Nanobody mutations at the surface of HypA

The target was the hydrogenase maturation factor HypA from Bacillota: MHEYPITKRIIEISQEHANKHNAKEVKQINLVVGDYSGYVASSIELYFGIIAEGTVCENAKLNIKRVKPMLKCNECESLFVRKPFSFECPYCGGQGSPTEIGHEFYIESIEI

The starting binder was this nanobody, numbered sequentially along its chain: QVQLVESGGGLVQAGGSLRLSCAASGSISSLYIMGWYRQAPGKERELVAAISSLDSTKYADSVKGRFTISRDNAKNTVYLQMNSLKPEDTAVYYCNFRSGIRLGPGGYTDEYWGKGTPVTVSS

Backbone model:
């Protein structure tokens, strides 16, 4: 249920985009969903298949790019994916700090 | 990586008009939100106007009816037409760019800022 309202919103936004461009159908919707966004990509795909029926999105491909969380090194400022149970930068050995990378949740593009 | 270049700021008398431009370049997604924020000395940066790539707009109450935001999709450029300017509109105006159309509360998108363009409205 958490993903049902947001999947409905994705379809509504995509319909608005198609309407503004006088398109009769949506061909593809490209989402970015971070692993730490709080949303499950497979649930969105499931609800999309159900809710899109009878809309301009009914034949649209739903393409979801997942983003792994990343740290930023406090010393060299490199971005890296952490190893389990570690905050250590693989490039310089410094301590990494959390970033917003992996918290993404947005529509990147709509193809019509 | 998105770069933003503002232009059109300057000195103008109260009641006058200015048109700000912000050109975005680099890795530009087909969906985005661009907008203008302003910061007067000693004050917090505040939203002035924003427009999405779907042409949805939002305005601060203090500028409604006087300012109009618009965009040119072919140039990835947004414009702020500022009419009936008041001394209270004096600030540095910053362009803002956010990738994609954000979904759900707390959803992150990449955010980018311009260097700012000063606007001074004399009485």
């Amino acid at each position: 249920m958490h993903e049902y309202p947001i999947t409905k919103r994705i379809i509504e936004i995509s319909q608005e985009h198609a309407n503004k461009h006088n398109a009769k159908e949506v061909k593809q919707i490209n989402l970015v969903v971070g692993d730490y966004s709080g949303y499950v990509a497979s649930s969105i795909e499931l609800y999309f298949g159900i809710i899109a029926e009878g809309t301009v999105c009914e034949n649209a491909k739903l393409n979801i790019k997942r983003v792994k969380p990343m740290l930023k090194c406090n010393e060299c400022e490199s971005l890296f994916v952490r190893k389990p149970f570690s905050f250590e930068c693989p490039y310089c050995g410094g301590q990494g700090s959390p970033t917003e990378i992996g918290h993404e949740f947005y529509i990147e593009s709509i193809e019509i | 990586q998105v770069q933003l270049v503002e232009s059109g700021g300057g000195l103008v008398q109260a009641g006058g008009s200015l048109r700000l431009s912000c050109a975005a370049s680099g890795s530009i997604s087909s969906l985005y939100i661009m907008g203008w924020y302003r910061q007067a000395p000693g004050k917090e940066r505040e939203l002035v106007a924003a427009i999405s790539s779907l042409d949805s707009t939002k305005y601060a109450d203090s500028v409604k009816g006087r300012f109009t935001i618009s965009r040119d999709n072919a140039k990835n450029t947004v414009y702020l037409q500022m009419n009936s300017l008041k001394p209270e509109d004096t600030a540095v105006y910053y362009c803002n760019f956010r990738s994609g159309i954000r979904l759900g509360p707390g959803g992150y998108t990449d955010e980018y800022w311009g260097k700012g363009t000063p606007v001074t409205v004399s009485s």

All structures and effects described here are unverified predictions from a structural model, not measurements.

The binder was first altered by Leu31Phe + Tyr108Phe, in CDR1 and CDR3, and its predicted grip on the target loosened. Leu31 had rested against target Ile107, Ser109 and Ile110, and the larger Phe also reached His17 and Glu108. Phe108 exchanged a faint contact with target Tyr106 for packing against Glu100 and His103 and a backbone hydrogen bond with Phe105. Binder Leu54, however, lost target His17, so the new contacts may have reflected a shifted, less favorable fit. The starting design remained the parent sequence.

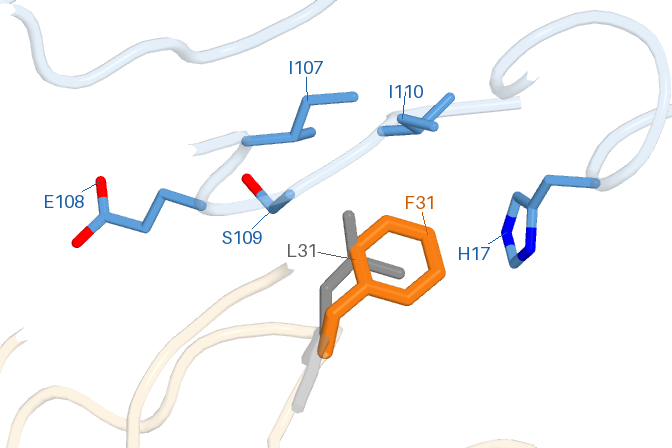
Leu31Phe near target His17 and Ile107 to Ile110, with the old side chain gray, the new one orange and target residues blue. Here and below, any dashes link polar atoms that lie close in one sampled model; the description keeps to bonds found in a majority of the models.

The Arg102Pro mutant, in CDR3, showed improved binding in the model. Arg and Pro both only grazed target Phe105 and Tyr106, so contacts did not explain the gain. Proline restricts the backbone and may have steadied its neighbors, Ile101 and Leu103, which were hydrogen-bonded to a target strand. This mutant became the parent sequence.

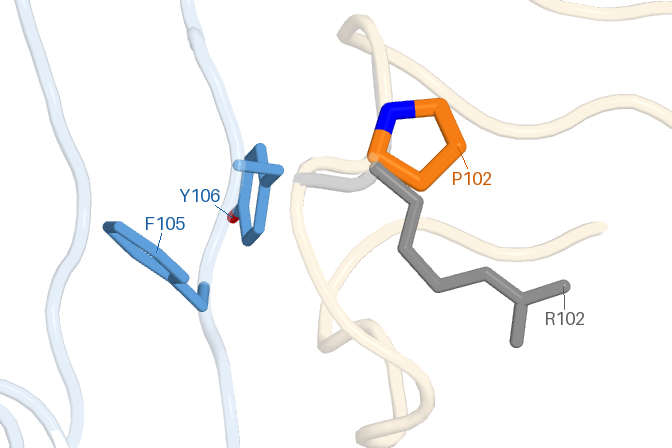
Arg102Pro beside target Phe105 and Tyr106.

For Leu31Phe alone, the predicted consequence was a large loss of binding. Leu had fitted against target Ile107, Ser109 and Ile110, whereas with Phe the model could not place the binder reliably. Together with the earlier double mutant, this suggested that the site accommodated a flexible aliphatic side chain better than a rigid ring. The parent sequence was kept.

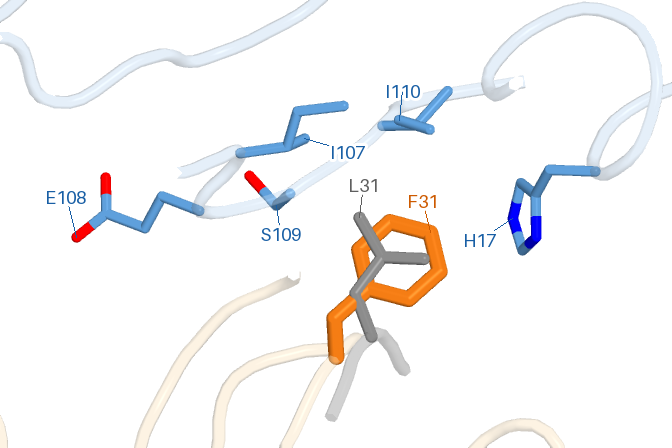
Leu31Phe near target His17, Ile107, Ser109 and Ile110.

The binder with Gly104Leu, in CDR3, was expected to bind less tightly than the parent sequence. Gly had only brushed target Phe105, while Leu lay against both Phe105 and Tyr39. The added hydrophobic contact did not pay, perhaps because the loop needed a backbone shape that glycine adopts most easily. Gly104 stayed.

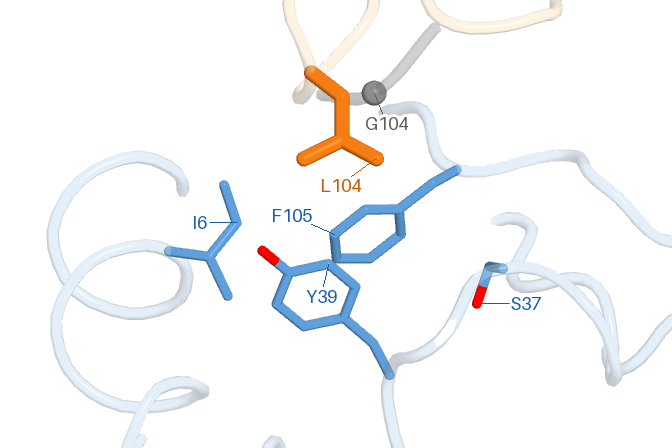
Gly104Leu with target Ile6, Tyr39 and Phe105.

The computed binding outlook for Ser30Thr + Ile101Val was negative. In CDR1, Thr30 touched target His17 as lightly as Ser had, and in CDR3, Val101 kept the backbone hydrogen bond with target Ile107. One mutation added a methyl group and the other removed one, but the contacts did not reveal which was costly. Neither was retained.

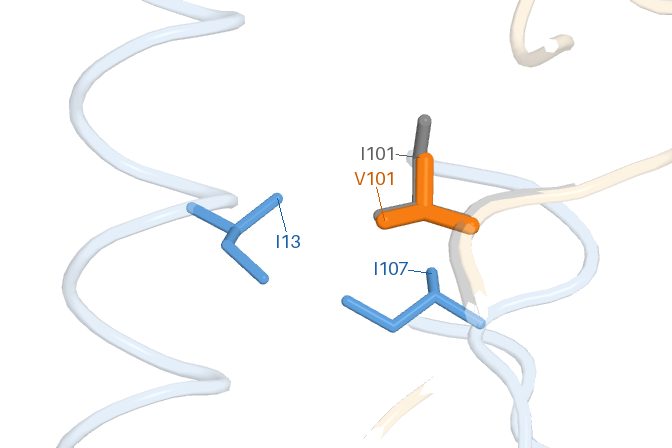
Ile101Val beside target Ile13 and Ile107.

Ser53Pro, in CDR2, greatly loosened the predicted grip. Ser had made only glancing contact with target Lys20, and the mutant gave no dependable model of the complex. Proline may have distorted the loop that presents binder Leu54 and Asp55 to the target helix. The mutation was discarded.

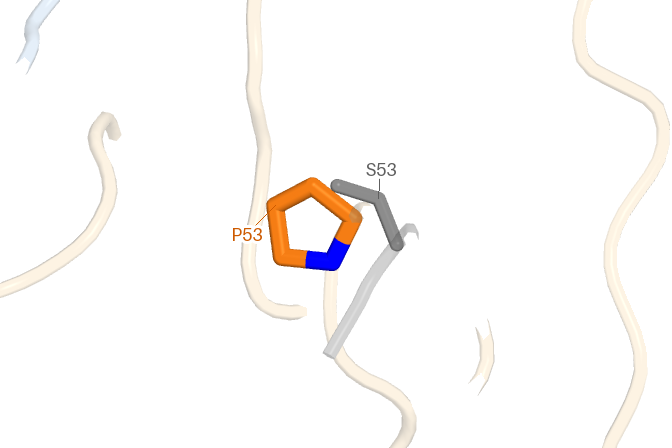
Ser53Pro, with no target residue close enough to be drawn.

The Ile33Thr mutant, in CDR1, showed stronger predicted binding. Neither residue made lasting contact with the target, and binder Leu31 even lost its contact with target Ile107. The interface thus offered no explanation, although a smaller, more polar residue may have helped the binder's own loops settle. This mutant became the parent sequence.

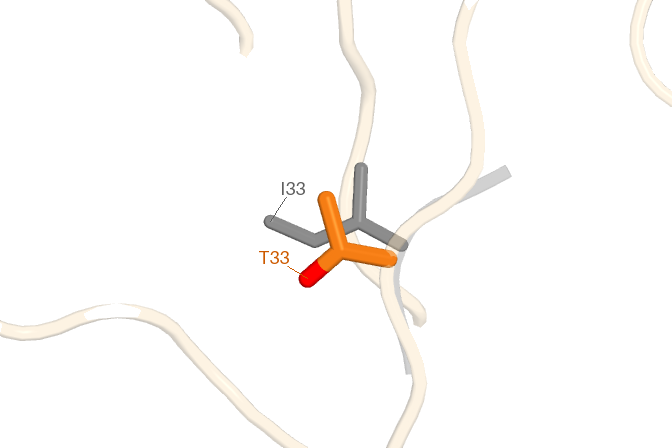
Ile33Thr, with no target residue near enough to be shown.

For Asp55Lys, in CDR2, the computed consequence was a large loss. Asp had formed a salt bridge with target Lys20, whereas Lys found no stable partner. Reversing the charge replaced an attraction with a potential repulsion, which probably accounted for the result. Asp55 was kept.

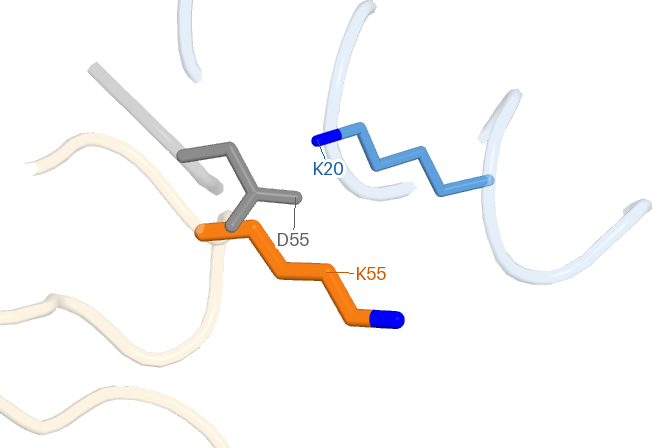
Asp55Lys and target Lys20.

The binder with Ser99Pro + Tyr108Phe, both in CDR3, was expected to bind more tightly than the parent sequence. Pro99 lightly touched target Tyr106, as Ser had, and also Glu108. Phe108 preserved the packing against target Tyr106, so the hydroxyl was apparently dispensable. Elsewhere, binder Leu54 gained a backbone hydrogen bond to target Lys20, and binder Ile101 lost contact with target Ile13. A stiffer loop may have helped, but neither mutation was tested alone. Both entered the parent sequence.

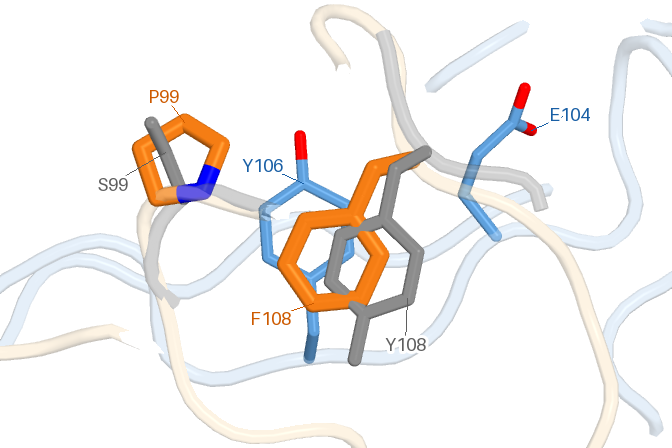
Ser99Pro + Tyr108Phe with target Glu104 and Tyr106.

The modelled outlook for Gly100Phe, in CDR3, was unfavorable. Gly had skimmed target Ile107 and Glu108, while Phe settled against Tyr106. Binder Phe108 and Thr109 lost their packing and backbone hydrogen bond, respectively, with that tyrosine, so the new ring seemed to displace existing partners. Binder Gly107 gained a hydrogen bond to target Glu100, but binder Leu54 lost its bond to Lys20. The parent sequence stood.

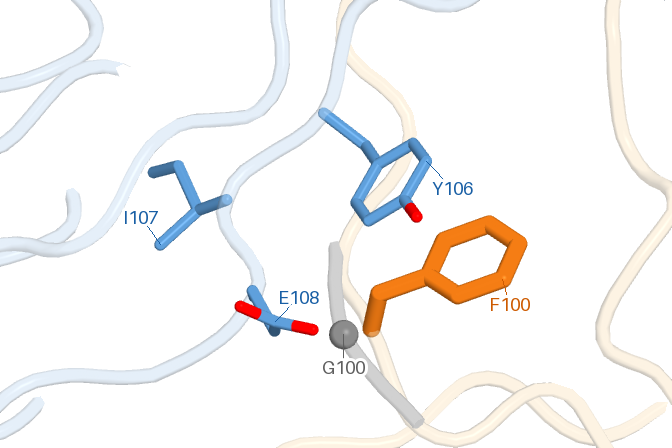
Gly100Phe beside target Tyr106, Ile107 and Glu108.

The binder was next altered by Gly104Pro, and its predicted grip became much weaker. In this parent sequence, Gly104 made a backbone hydrogen bond with target Phe105. Pro, which has a constrained backbone and no amide hydrogen, lost that bond and leaned on target Tyr39. Binder Phe108 moved from target Tyr106 to Glu100 and His103, and the CDR1 and CDR2 contacts changed too, suggesting a broad disturbance. The mutation was dropped.

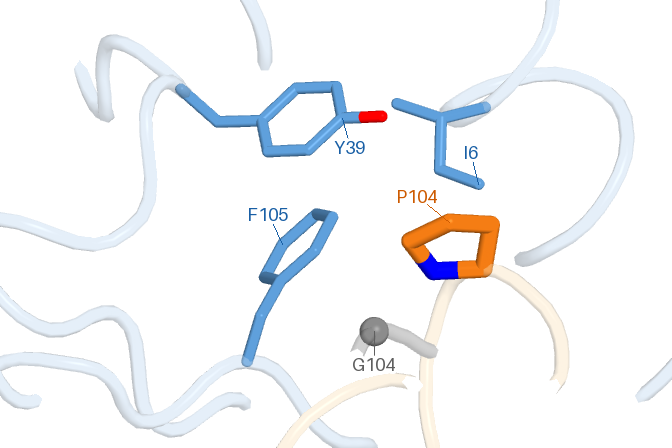
Gly104Pro with target Ile6, Tyr39 and Phe105.

The Gly104Arg mutant showed sharply reduced binding in the model. Arg lay against target Phe105 and hydrogen-bonded to the backbone of target His103, but the backbone bond with Phe105 disappeared. So did the backbone bonds from binder Leu54 to target Lys20 and binder Thr109 to target Tyr106. New side-chain contacts again seemed a poor exchange for glycine's geometry, and the parent sequence was unchanged.

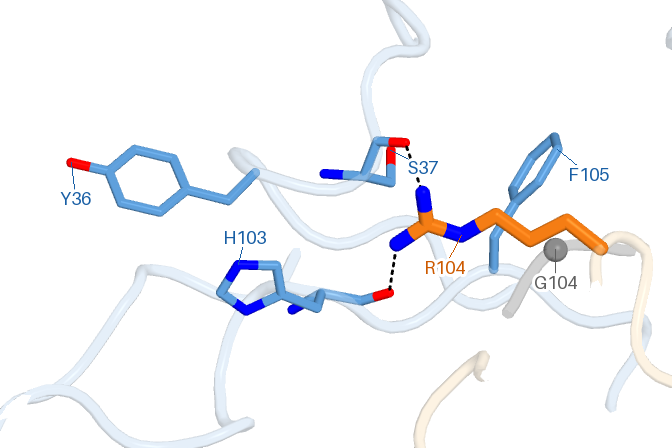
Gly104Arg among target Tyr36, Ser37, His103 and Phe105.

For Ser53Tyr + Gly104Tyr, the predicted consequence was a large loss. Tyr53 gave up the slight contact with target Lys20, and Tyr104 traded the backbone bond with target Phe105 for packing against Tyr39 and Phe105. Binder Leu54 left target His17, and binder Phe108 shifted from target Tyr106 to Glu100 and Glu104. The result agreed with the other replacements of Gly104, though Tyr53 may have contributed. Neither mutation was kept.

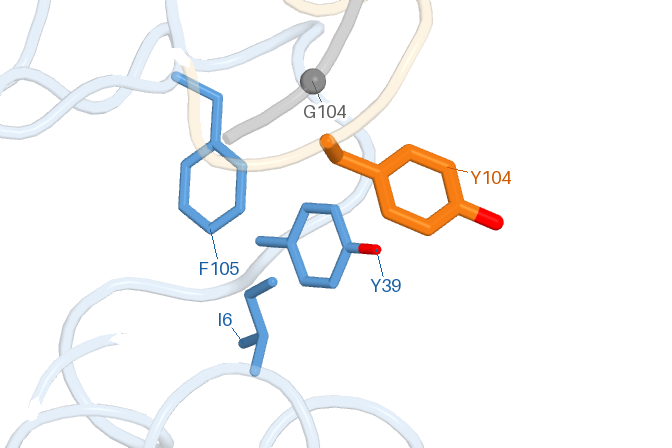
Gly104Tyr with target Ile6, Tyr39 and Phe105.

The binder with Gly100Pro + Leu103Phe was expected to bind far less tightly than the parent sequence. Gly100 had sat lightly by target Ile107 and Glu108. Leu103 had nestled among target Ile6, Ile10, Phe105, Tyr106 and Ile107, with a backbone hydrogen bond to Phe105. The mutant yielded no trustworthy arrangement of the complex. Phe may have overfilled this hydrophobic site, or Pro may have bent the loop away. Both were discarded.

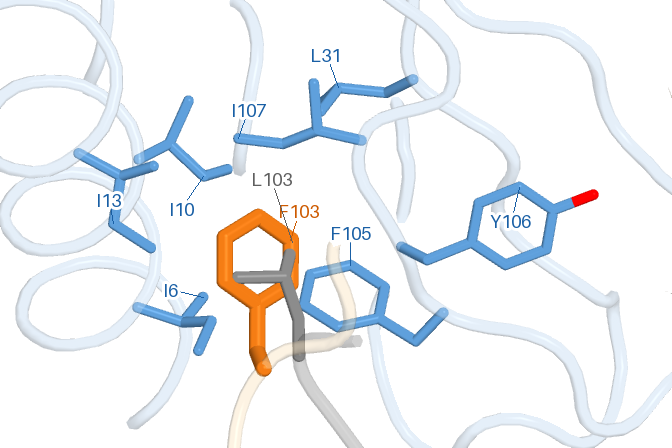
Leu103Phe among target Ile6, Ile10, Ile13, Phe105, Tyr106 and Ile107.

The computed outlook for Phe108Arg was negative. Arg still lay against target Tyr106, but binder Thr109 lost its backbone hydrogen bond to that residue while gaining contact with target Ile101, and binder Leu54 lost target Glu16. An aromatic ring probably held this part of CDR3 better than a flexible, charged chain. Phe108 remained.

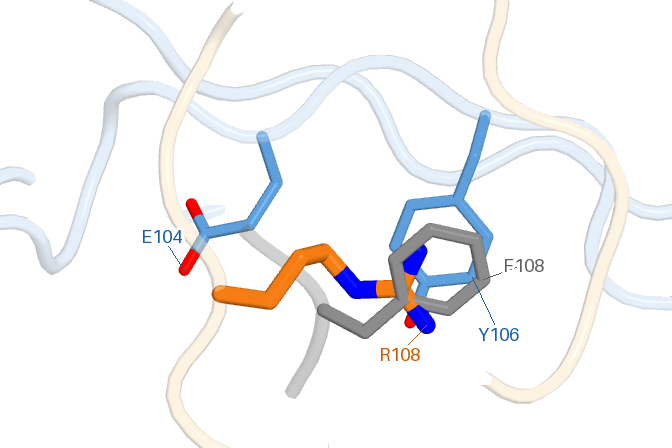
Phe108Arg beside target Glu104 and Tyr106.

Leu54Glu + Pro102Leu greatly loosened the predicted grip. Leu54 had covered target Glu16 and His17 and made a backbone bond to Lys20. Glu retained only His17, now with a hydrogen bond, and its charge may have been unwelcome near target Glu16. Leu102 grazed target Phe105 and Tyr106, but lacked proline's rigidity and its light touch on target Arg9. The two effects could not be separated, and the parent sequence was kept.

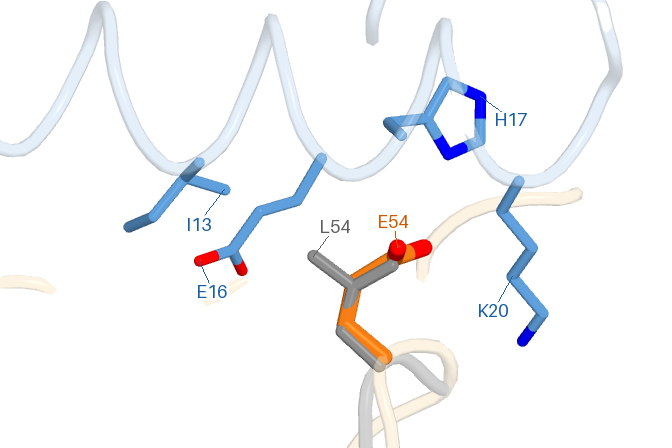
Leu54Glu with target Ile13, Glu16, His17 and Lys20.

The Pro102Thr mutant showed reduced predicted binding. Thr likewise brushed target Phe105 and Tyr106 but not Arg9. Binder Ile101 regained target Ile13, while binder Leu103 lost target Ile6 and binder Leu54 lost its bond to Lys20. This supported the inference that proline mattered by positioning its neighbors. Pro102 stayed.

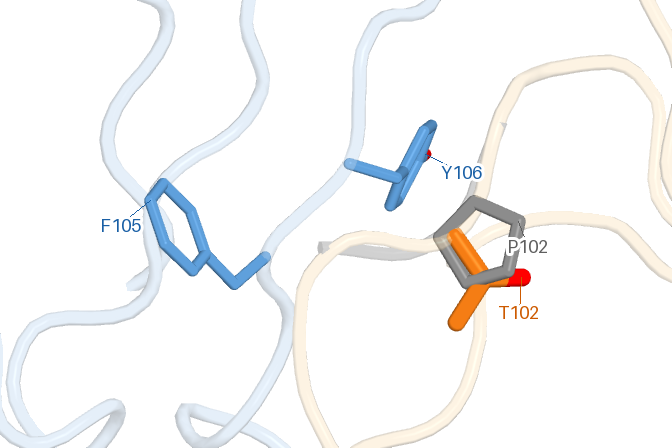
Pro102Thr beside target Phe105 and Tyr106.

For Ser30Asp + Pro102Trp, the modelled consequence was a large loss. Asp30, like Ser, scarcely reached target His17. Trp102 made fuller contact than Pro, lying against target Glu104 and Tyr106, and binder Gly107 and Phe108 gained backbone bonds to target Glu100 and Glu104, respectively. However, binder Leu103 lost target Ile6 and Tyr106, and binder Leu54 lost target Glu16. Trp may have pulled Leu103 out of place, although a cost from Asp30 could not be excluded. Neither was retained.

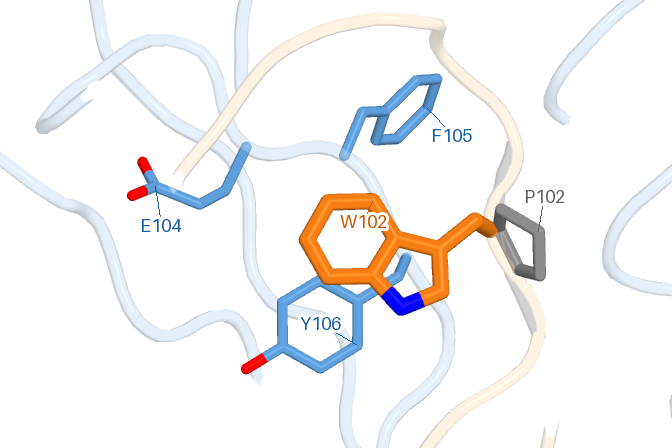
Pro102Trp with target Glu104, Phe105 and Tyr106.

The best design overall carried Ile33Thr + Ser99Pro + Arg102Pro + Tyr108Phe. It had a confidently modelled interface and was predicted to bind far better than the starting nanobody.

Its sequence was: QVQLVESGGGLVQAGGSLRLSCAASGSISSLYTMGWYRQAPGKERELVAAISSLDSTKYADSVKGRFTISRDNAKNTVYLQMNSLKPEDTAVYYCNFRPGIPLGPGGFTDEYWGKGTPVTVSS

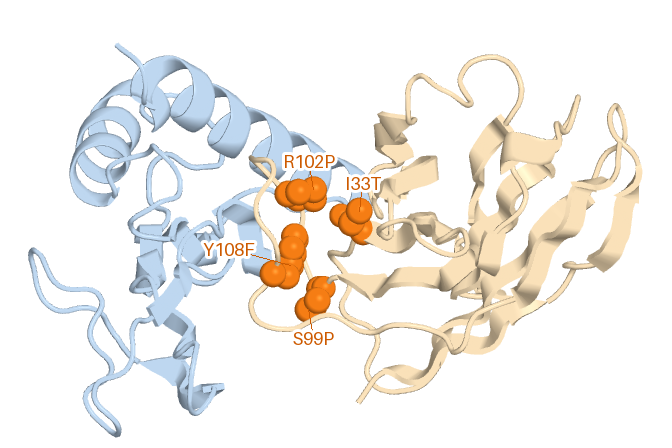
The whole final complex, with the target pale blue, the binder pale orange and the side chains that differ from the start as orange spheres.

Taken together, the predictions favored a CDR3 that paired its backbone with the target strand, through binder Ile101 to target Ile107 and binder Leu103 and Gly104 to target Phe105. They favored keeping Leu103 in the hydrophobic site by target Ile6 and Ile10, glycine at binder positions 100 and 104, and proline at 102. An aromatic residue at 108 suited target Tyr106, to which binder Thr109 also hydrogen-bonded. Pro99 was favored in combination with Phe108, and Thr33 helped without steady target contact.

In the other loops, the predictions favored Leu31 against target His17, Ser109 and Ile110, Leu54 against target Glu16 and His17, and a negative charge at 55 for target Lys20. They disfavored a ring at binder position 31, proline at 53, a positive charge at 55 or 108, and every replacement tried for Gly100, Pro102 or Gly104. Larger side chains often added contacts while disturbing existing ones, so the models favored a well-shaped loop over added bulk.